# Substitutions in a minibinder against a TIGR01777 family protein

The target was a TIGR01777 family protein from Bacteriovoracales.

Target sequence: MKVLISGGSGFIGTNITQSLLDHGHEEVRILTRNTANKQGNEQVKYFKWDVENGEMDMAALMGVDAVINLAGENIADSRWSEEKKDKIYNSRINATNLLHDKLKQLKTRGLPLPKKFVSTSAIGIYGDRSDEELTSDSSISSDFLAEVCQHWESSALRIQNLDVDVKIIRVGIVLSSEGGALAKMLPAFNLGLAGRIGDGHQYMSWIHIRDLCDLYRFLIEHDTEKQIINGVAPNPIENIDFTQTLGRVLHRPTLIPLPEFAAKTIFGEMSQIMLGSQKVSCEETKACGFEYSFNFLEAALRDTLKNHSE

Starting binder sequence: SEHEERSARERAELRRLIDELERMLDAGAPPYDFRGLASFIFFSLFFSDDADPAALARLMDRFMRIYSR

All structures and binding outcomes were computed predictions, not measurements.

## Tyrosine in place of Arg6, leucine in place of Ala38

The binder's Arg6 lay near the like-charged target Arg79, and Ala38 grazed target Leu193. Checked in silico, the mutant looked like a severe downgrade. It had no reliable pose, and neither substitution could be blamed individually.

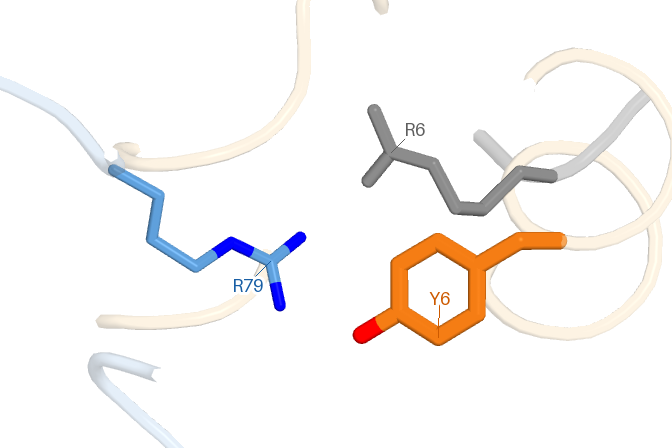
Tyrosine (orange) in place of Arg6 (gray), overlaid on the earlier pose near target Arg79 (blue). Each close-up shows one of several predicted models, with close polar atoms joined by dashes; only those that persist from model to model count as bonds in the text.

## Leucine in place of Phe40, histidine in place of Phe47

Phe40 rested on target Thr265 and Ile266, and Phe47 on target Lys184 and Phe267. Carrying both substitutions, the binder was predicted to be weaker than the starting design. Its placement was uncertain, but either smaller side chain may have given up hydrophobic surface.

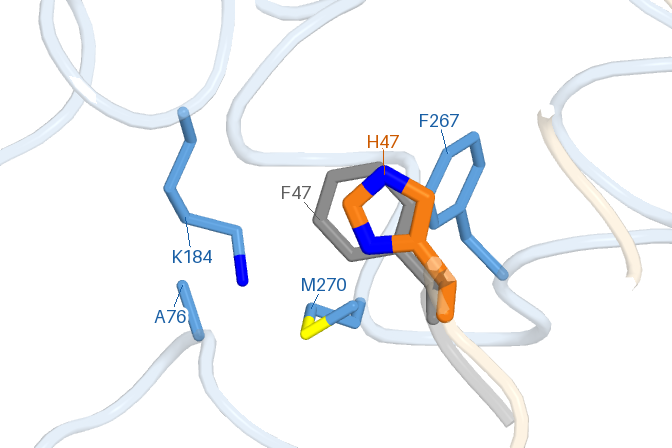
Histidine in place of Phe47, near target Lys184 and Phe267.

## Leucine in place of Phe43

Phe43, in the second helix, contacted target Ala188, Ile266 and Phe267. In the model, this mutant looked like an improvement and became the best design so far. Leu43 kept Ile266 and reached target Leu258, suggesting that a branched aliphatic side chain suited these nonpolar neighbors.

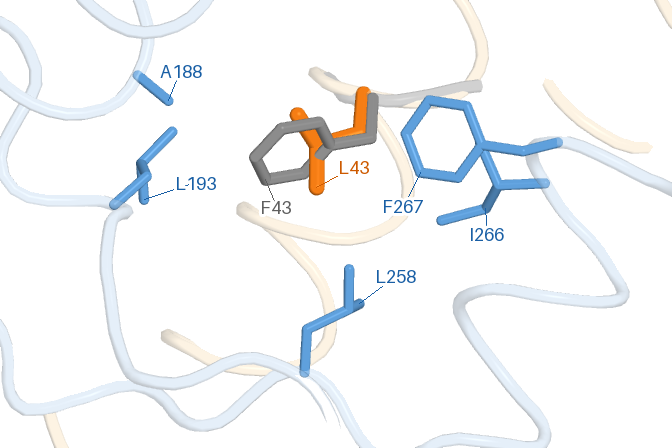
Leucine in place of Phe43, near target Leu258 and Ile266.

## Leucine in place of Ala38, methionine in place of Phe40

Ala38 skimmed target Leu193, while Phe40 lay against target Thr265 and Ile266. Under these substitutions, the predicted interface became much weaker than that of the best design so far. No dependable pose emerged. Both unsuccessful mutants containing Leu38 hinted at limited room there, although neither isolated it.

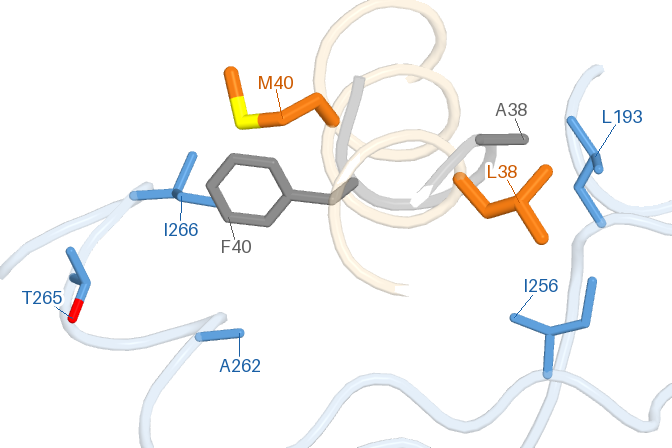
Leucine and methionine in place of Ala38 and Phe40, near target Leu193, Thr265 and Ile266.

## Tyrosine in place of Phe47

Phe47 now leaned on target Phe267. Checked computationally, the mutant looked like a downgrade, and it was set aside. Tyr47 retained Phe267, packed against target Lys184 and hydrogen-bonded to that residue's backbone, so the contacts did not explain the decline.

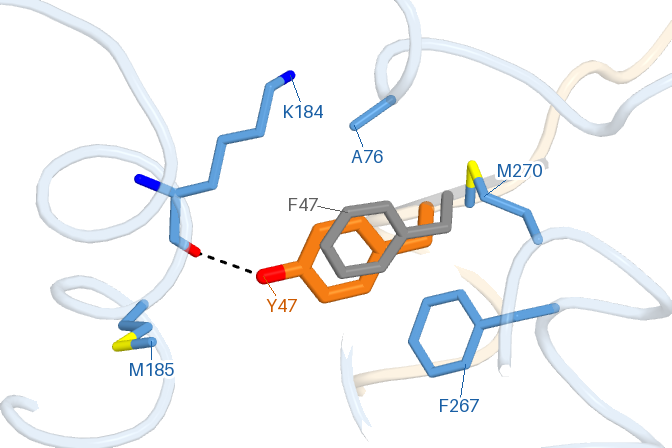
Tyrosine in place of Phe47, near target Lys184 and Phe267.

## Leucine in place of Phe63, phenylalanine in place of Tyr67

In the third helix, Phe63 brushed target Leu193. Tyr67 contacted target Leu191 and Leu193 and hydrogen-bonded to the Leu191 backbone. With both substitutions, the binder was predicted to be far weaker than the best design so far. Its pose was unresolved. Losing the tyrosine hydroxyl was a plausible cause, though Leu63 may have contributed.

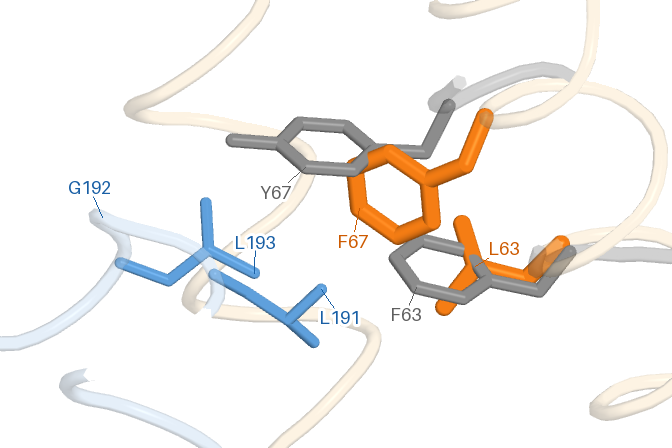
Leucine and phenylalanine in place of Phe63 and Tyr67, near target Leu191 and Leu193.

## Tyrosine in place of Phe40, lysine in place of Phe47

Phe40 covered target Thr265 and Ile266, and Phe47 met target Phe267. The modeled mutant looked like a large step backward and could not be placed reliably. A hydroxyl and a positive charge had entered largely nonpolar surroundings, where either could be costly to bury.

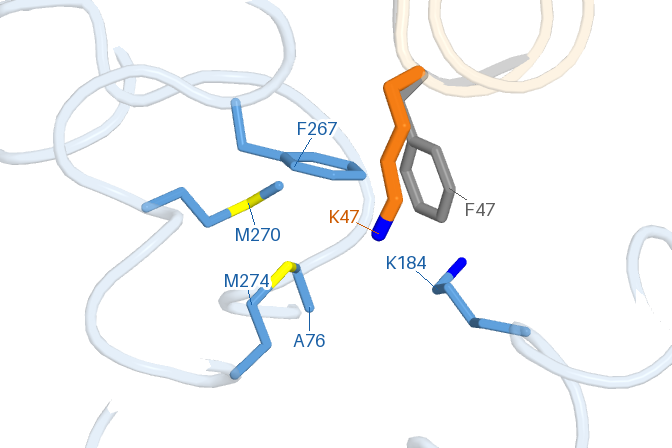
Lysine in place of Phe47, overlaid on the earlier pose near target Lys184 and Phe267.

## Tyrosine in place of Phe42, arginine in place of Leu43

Phe42 nestled among target Pro187, Ala188, Leu191 and Leu193, while Leu43 touched target Leu258 and Ile266. Under this pair, the computed interface weakened sharply, leaving no credible pose. These hydrophobic patches probably offered little compensation for a buried charge or hydroxyl, but the two effects were not separated.

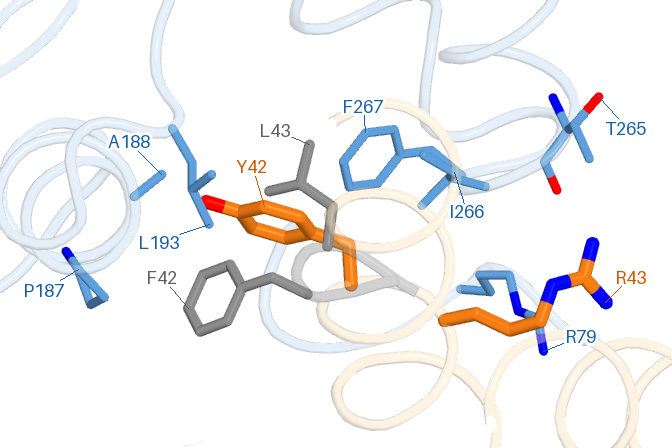
Tyrosine and arginine in place of Phe42 and Leu43, overlaid on the earlier pose near target Pro187, Leu193 and Ile266.

## Histidine in place of Phe46

Phe46 sat against target Pro187. Evaluated in silico, the mutant looked like an upgrade and became the best design so far. His46 kept Pro187 and added packing against target Lys184, with hydrogen bonds through both its own backbone and that of the lysine. The binder's Phe47 also gained a backbone-to-backbone hydrogen bond with target Arg79. Histidine probably suited this site because its ring could both pack and make polar contacts.

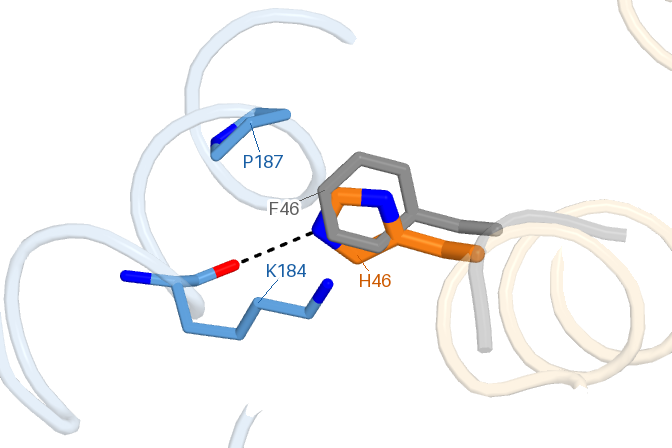
Histidine in place of Phe46, near target Lys184 and Pro187.

## Arginine in place of His3, tyrosine in place of Phe47

His3 had no stable target contact. Phe47, besides its backbone bond to target Arg79, now touched target Lys184, Phe267, Met270 and Met274. Carrying both substitutions, the binder was predicted to be stronger than the best design so far, and both were kept.

Arg3 made no steady contact either, and Tyr47 preserved the earlier interactions except that with Met274. The binder's Asp49 exchanged its salt bridge with target Arg79 for a hydrogen bond to target Ser81. Since Tyr47 had earlier been unfavorable alone, the gain may have reflected Arg3 or the new neighbor His46.

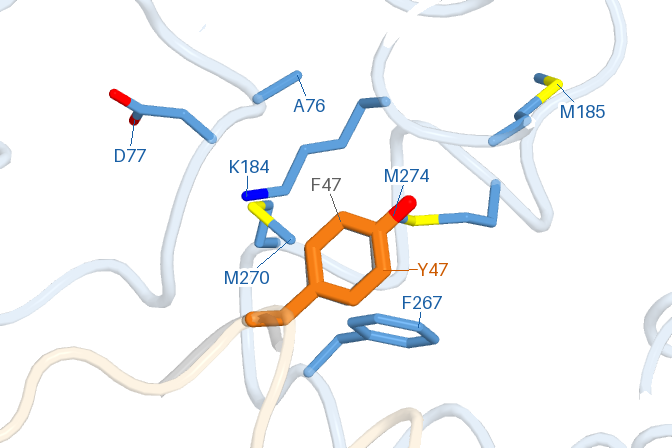
Tyrosine in place of Phe47, near target Lys184, Phe267 and Met270.

## Lysine in place of Arg35, tryptophan in place of Phe42

Arg35 lay along target Ile256, and Phe42 against target Pro187, Ala188, Leu191 and Leu193. In the calculations, this mutant looked like a major setback, with no trustworthy pose. The larger indole may have crowded the phenylalanine's site, although an effect of Lys35 could not be excluded.

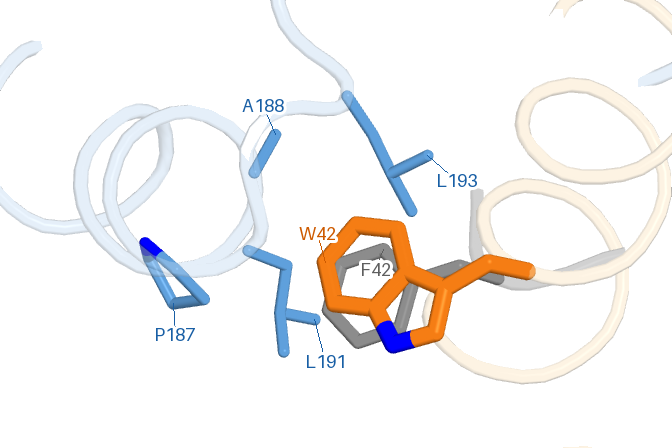
Tryptophan in place of Phe42, near target Pro187, Ala188, Leu191 and Leu193.

## Aspartate in place of Pro30, alanine in place of Ser44

Pro30, in a binder loop, had no lasting target contact, and Ser44 only grazed target Ile266. Under these substitutions, the predicted interface became far weaker and the pose uncertain. Such sparse contacts did not explain the loss; removing the proline may have loosened the loop.

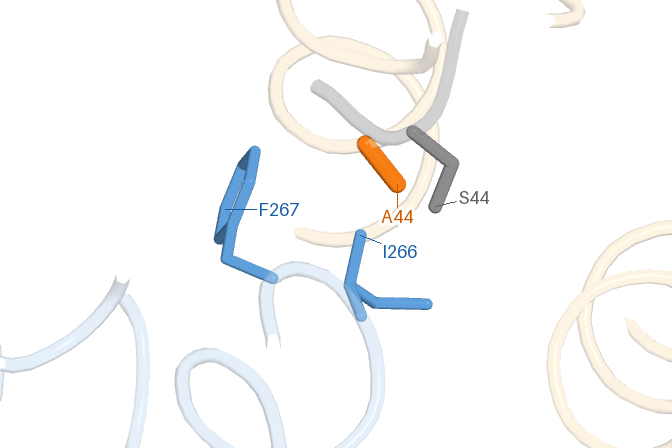
Alanine in place of Ser44, near target Ile266 and Phe267.

## Arginine in place of Gly36

Gly36 made only slight contact with target Ile256. Checked in silico, the mutant looked like a steep downgrade. Without a reliable pose, the cause remained unclear.

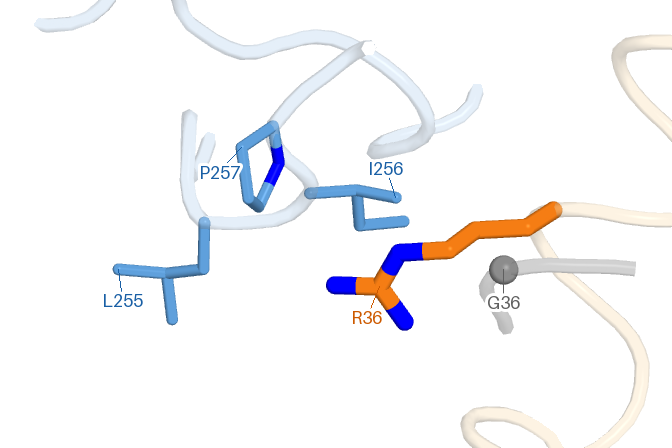
Arginine in place of Gly36, overlaid on the earlier pose near target Leu255, Ile256 and Pro257.

## Aspartate in place of Glu10, arginine in place of Tyr67

Glu10 lightly touched target Arg79, while Tyr67 bonded to the backbone of target Leu191 and rested on target Leu193. Carrying this pair, the binder was expected to be much weaker than the best design so far, and its position was undetermined. The result again suggested a role for Tyr67, though the shorter Asp10 may also have mattered.

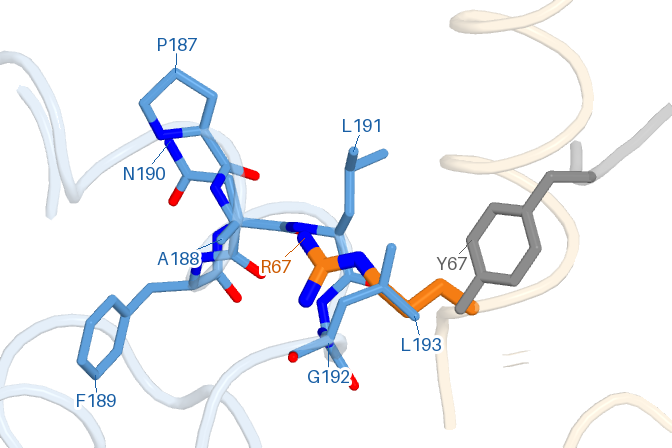
Arginine in place of Tyr67, overlaid on the earlier pose near target Leu191 and Leu193.

## Tyrosine in place of Phe40

Phe40 still contacted target Thr265 and Ile266. The modeled mutant looked like a large step backward and lacked a convincing pose. Here the added hydroxyl alone was responsible, perhaps through crowding or burial without a partner. Together with the leucine and methionine mutants, this suggested a close fit for an unmodified phenyl ring.

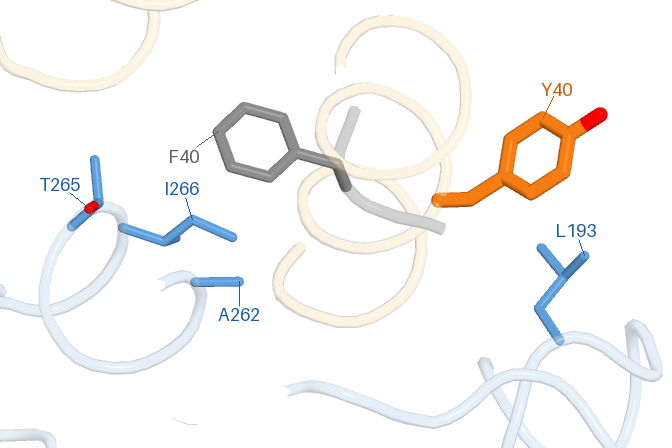
Tyrosine in place of Phe40, near target Ala262, Thr265 and Ile266.

## Arginine in place of Gly36, aspartate in place of Ala51

Gly36 skimmed target Ile256, and Ala51, in a binder loop, made no persistent target contact. Under both substitutions, the predicted interface became stronger, giving a new best design so far.

Arg36 only brushed Ile256, and Asp51 had no steady partner. Elsewhere, the binder's Tyr32 gained packing on target Ile256, Arg35 and Ala38 settled against target Leu193, and Asp49 lost its bond to target Ser81. Because Arg36 alone had fared badly in the same background, Asp51 made the difference, perhaps by offsetting the added charge. It was not tested alone.

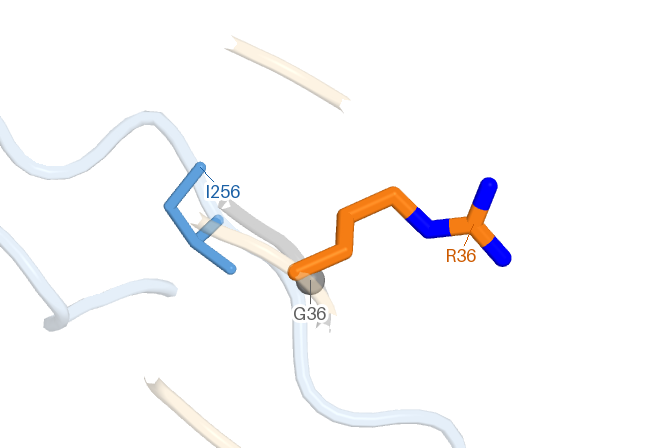
Arginine in place of Gly36, near target Ile256.

## Tyrosine in place of Leu43

Leu43 packed against target Leu258 and Ile266. Assessed in silico, the mutant looked essentially equivalent to the best design so far and was not retained. Tyr43 kept both contacts and added target Ala188 and Phe267, while the binder's Ala38 lost its packing on target Leu193. The site evidently accommodated a ring, so leucine's earlier advantage was unlikely to reflect size alone.

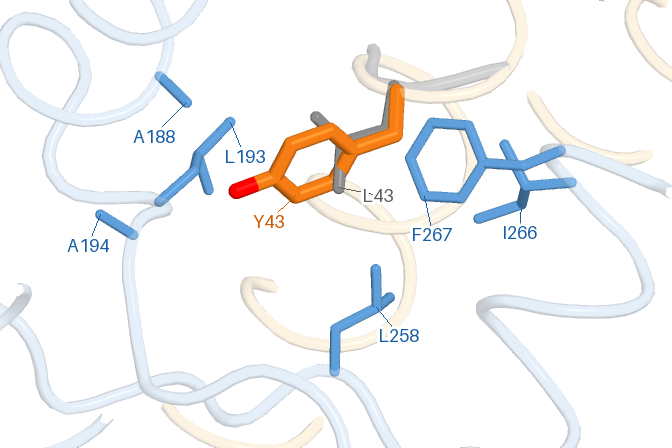
Tyrosine in place of Leu43, near target Ala188, Leu258, Ile266 and Phe267.

## The final design and the target's preferences

The best design overall carried Arg3, Arg36, Leu43, His46, Tyr47 and Asp51, and was predicted to bind far better than the starting design.

Final binder sequence: SEREERSARERAELRRLIDELERMLDAGAPPYDFRRLASFIFLSLHYSDDDDPAALARLMDRFMRIYSR

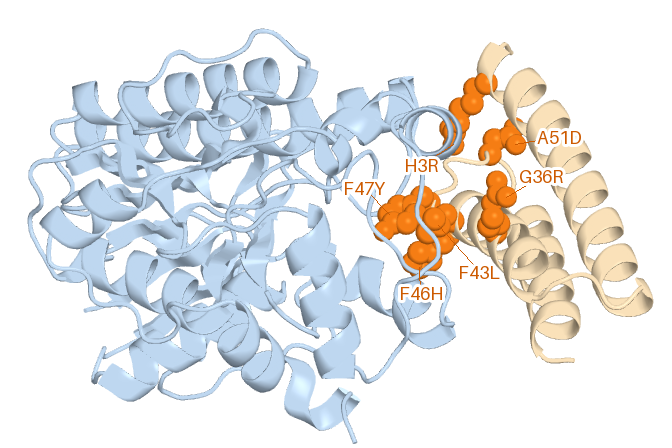
The final complex, with the target pale blue, the binder pale orange and the substituted side chains as orange spheres.

The predictions favored a hydrophobic face on the binder's second helix: Phe40 against target Ala262, Thr265 and Ile266; Phe42 against target Pro187, Ala188, Leu191 and Leu193; and leucine, or equally tyrosine, at position 43 against target Leu258 and Ile266. They preferred histidine at position 46 beside target Lys184, and phenylalanine or, depending on context, tyrosine at position 47 against target Phe267.

Around this core, the binder's Ser39 and Tyr67 hydrogen-bonded to the backbones of target Leu193 and Leu191, respectively. In the final model, Arg3 and Glu10 formed salt bridges with target Glu83 and Arg79, respectively, although their individual value was not established.

The predictions argued most directly against tyrosine at position 40 and against Arg36 without Asp51. On the weaker evidence of paired substitutions, they also disfavored enlarging Ala38 or Phe42, replacing Tyr67, and placing a positive charge at position 43 or 47.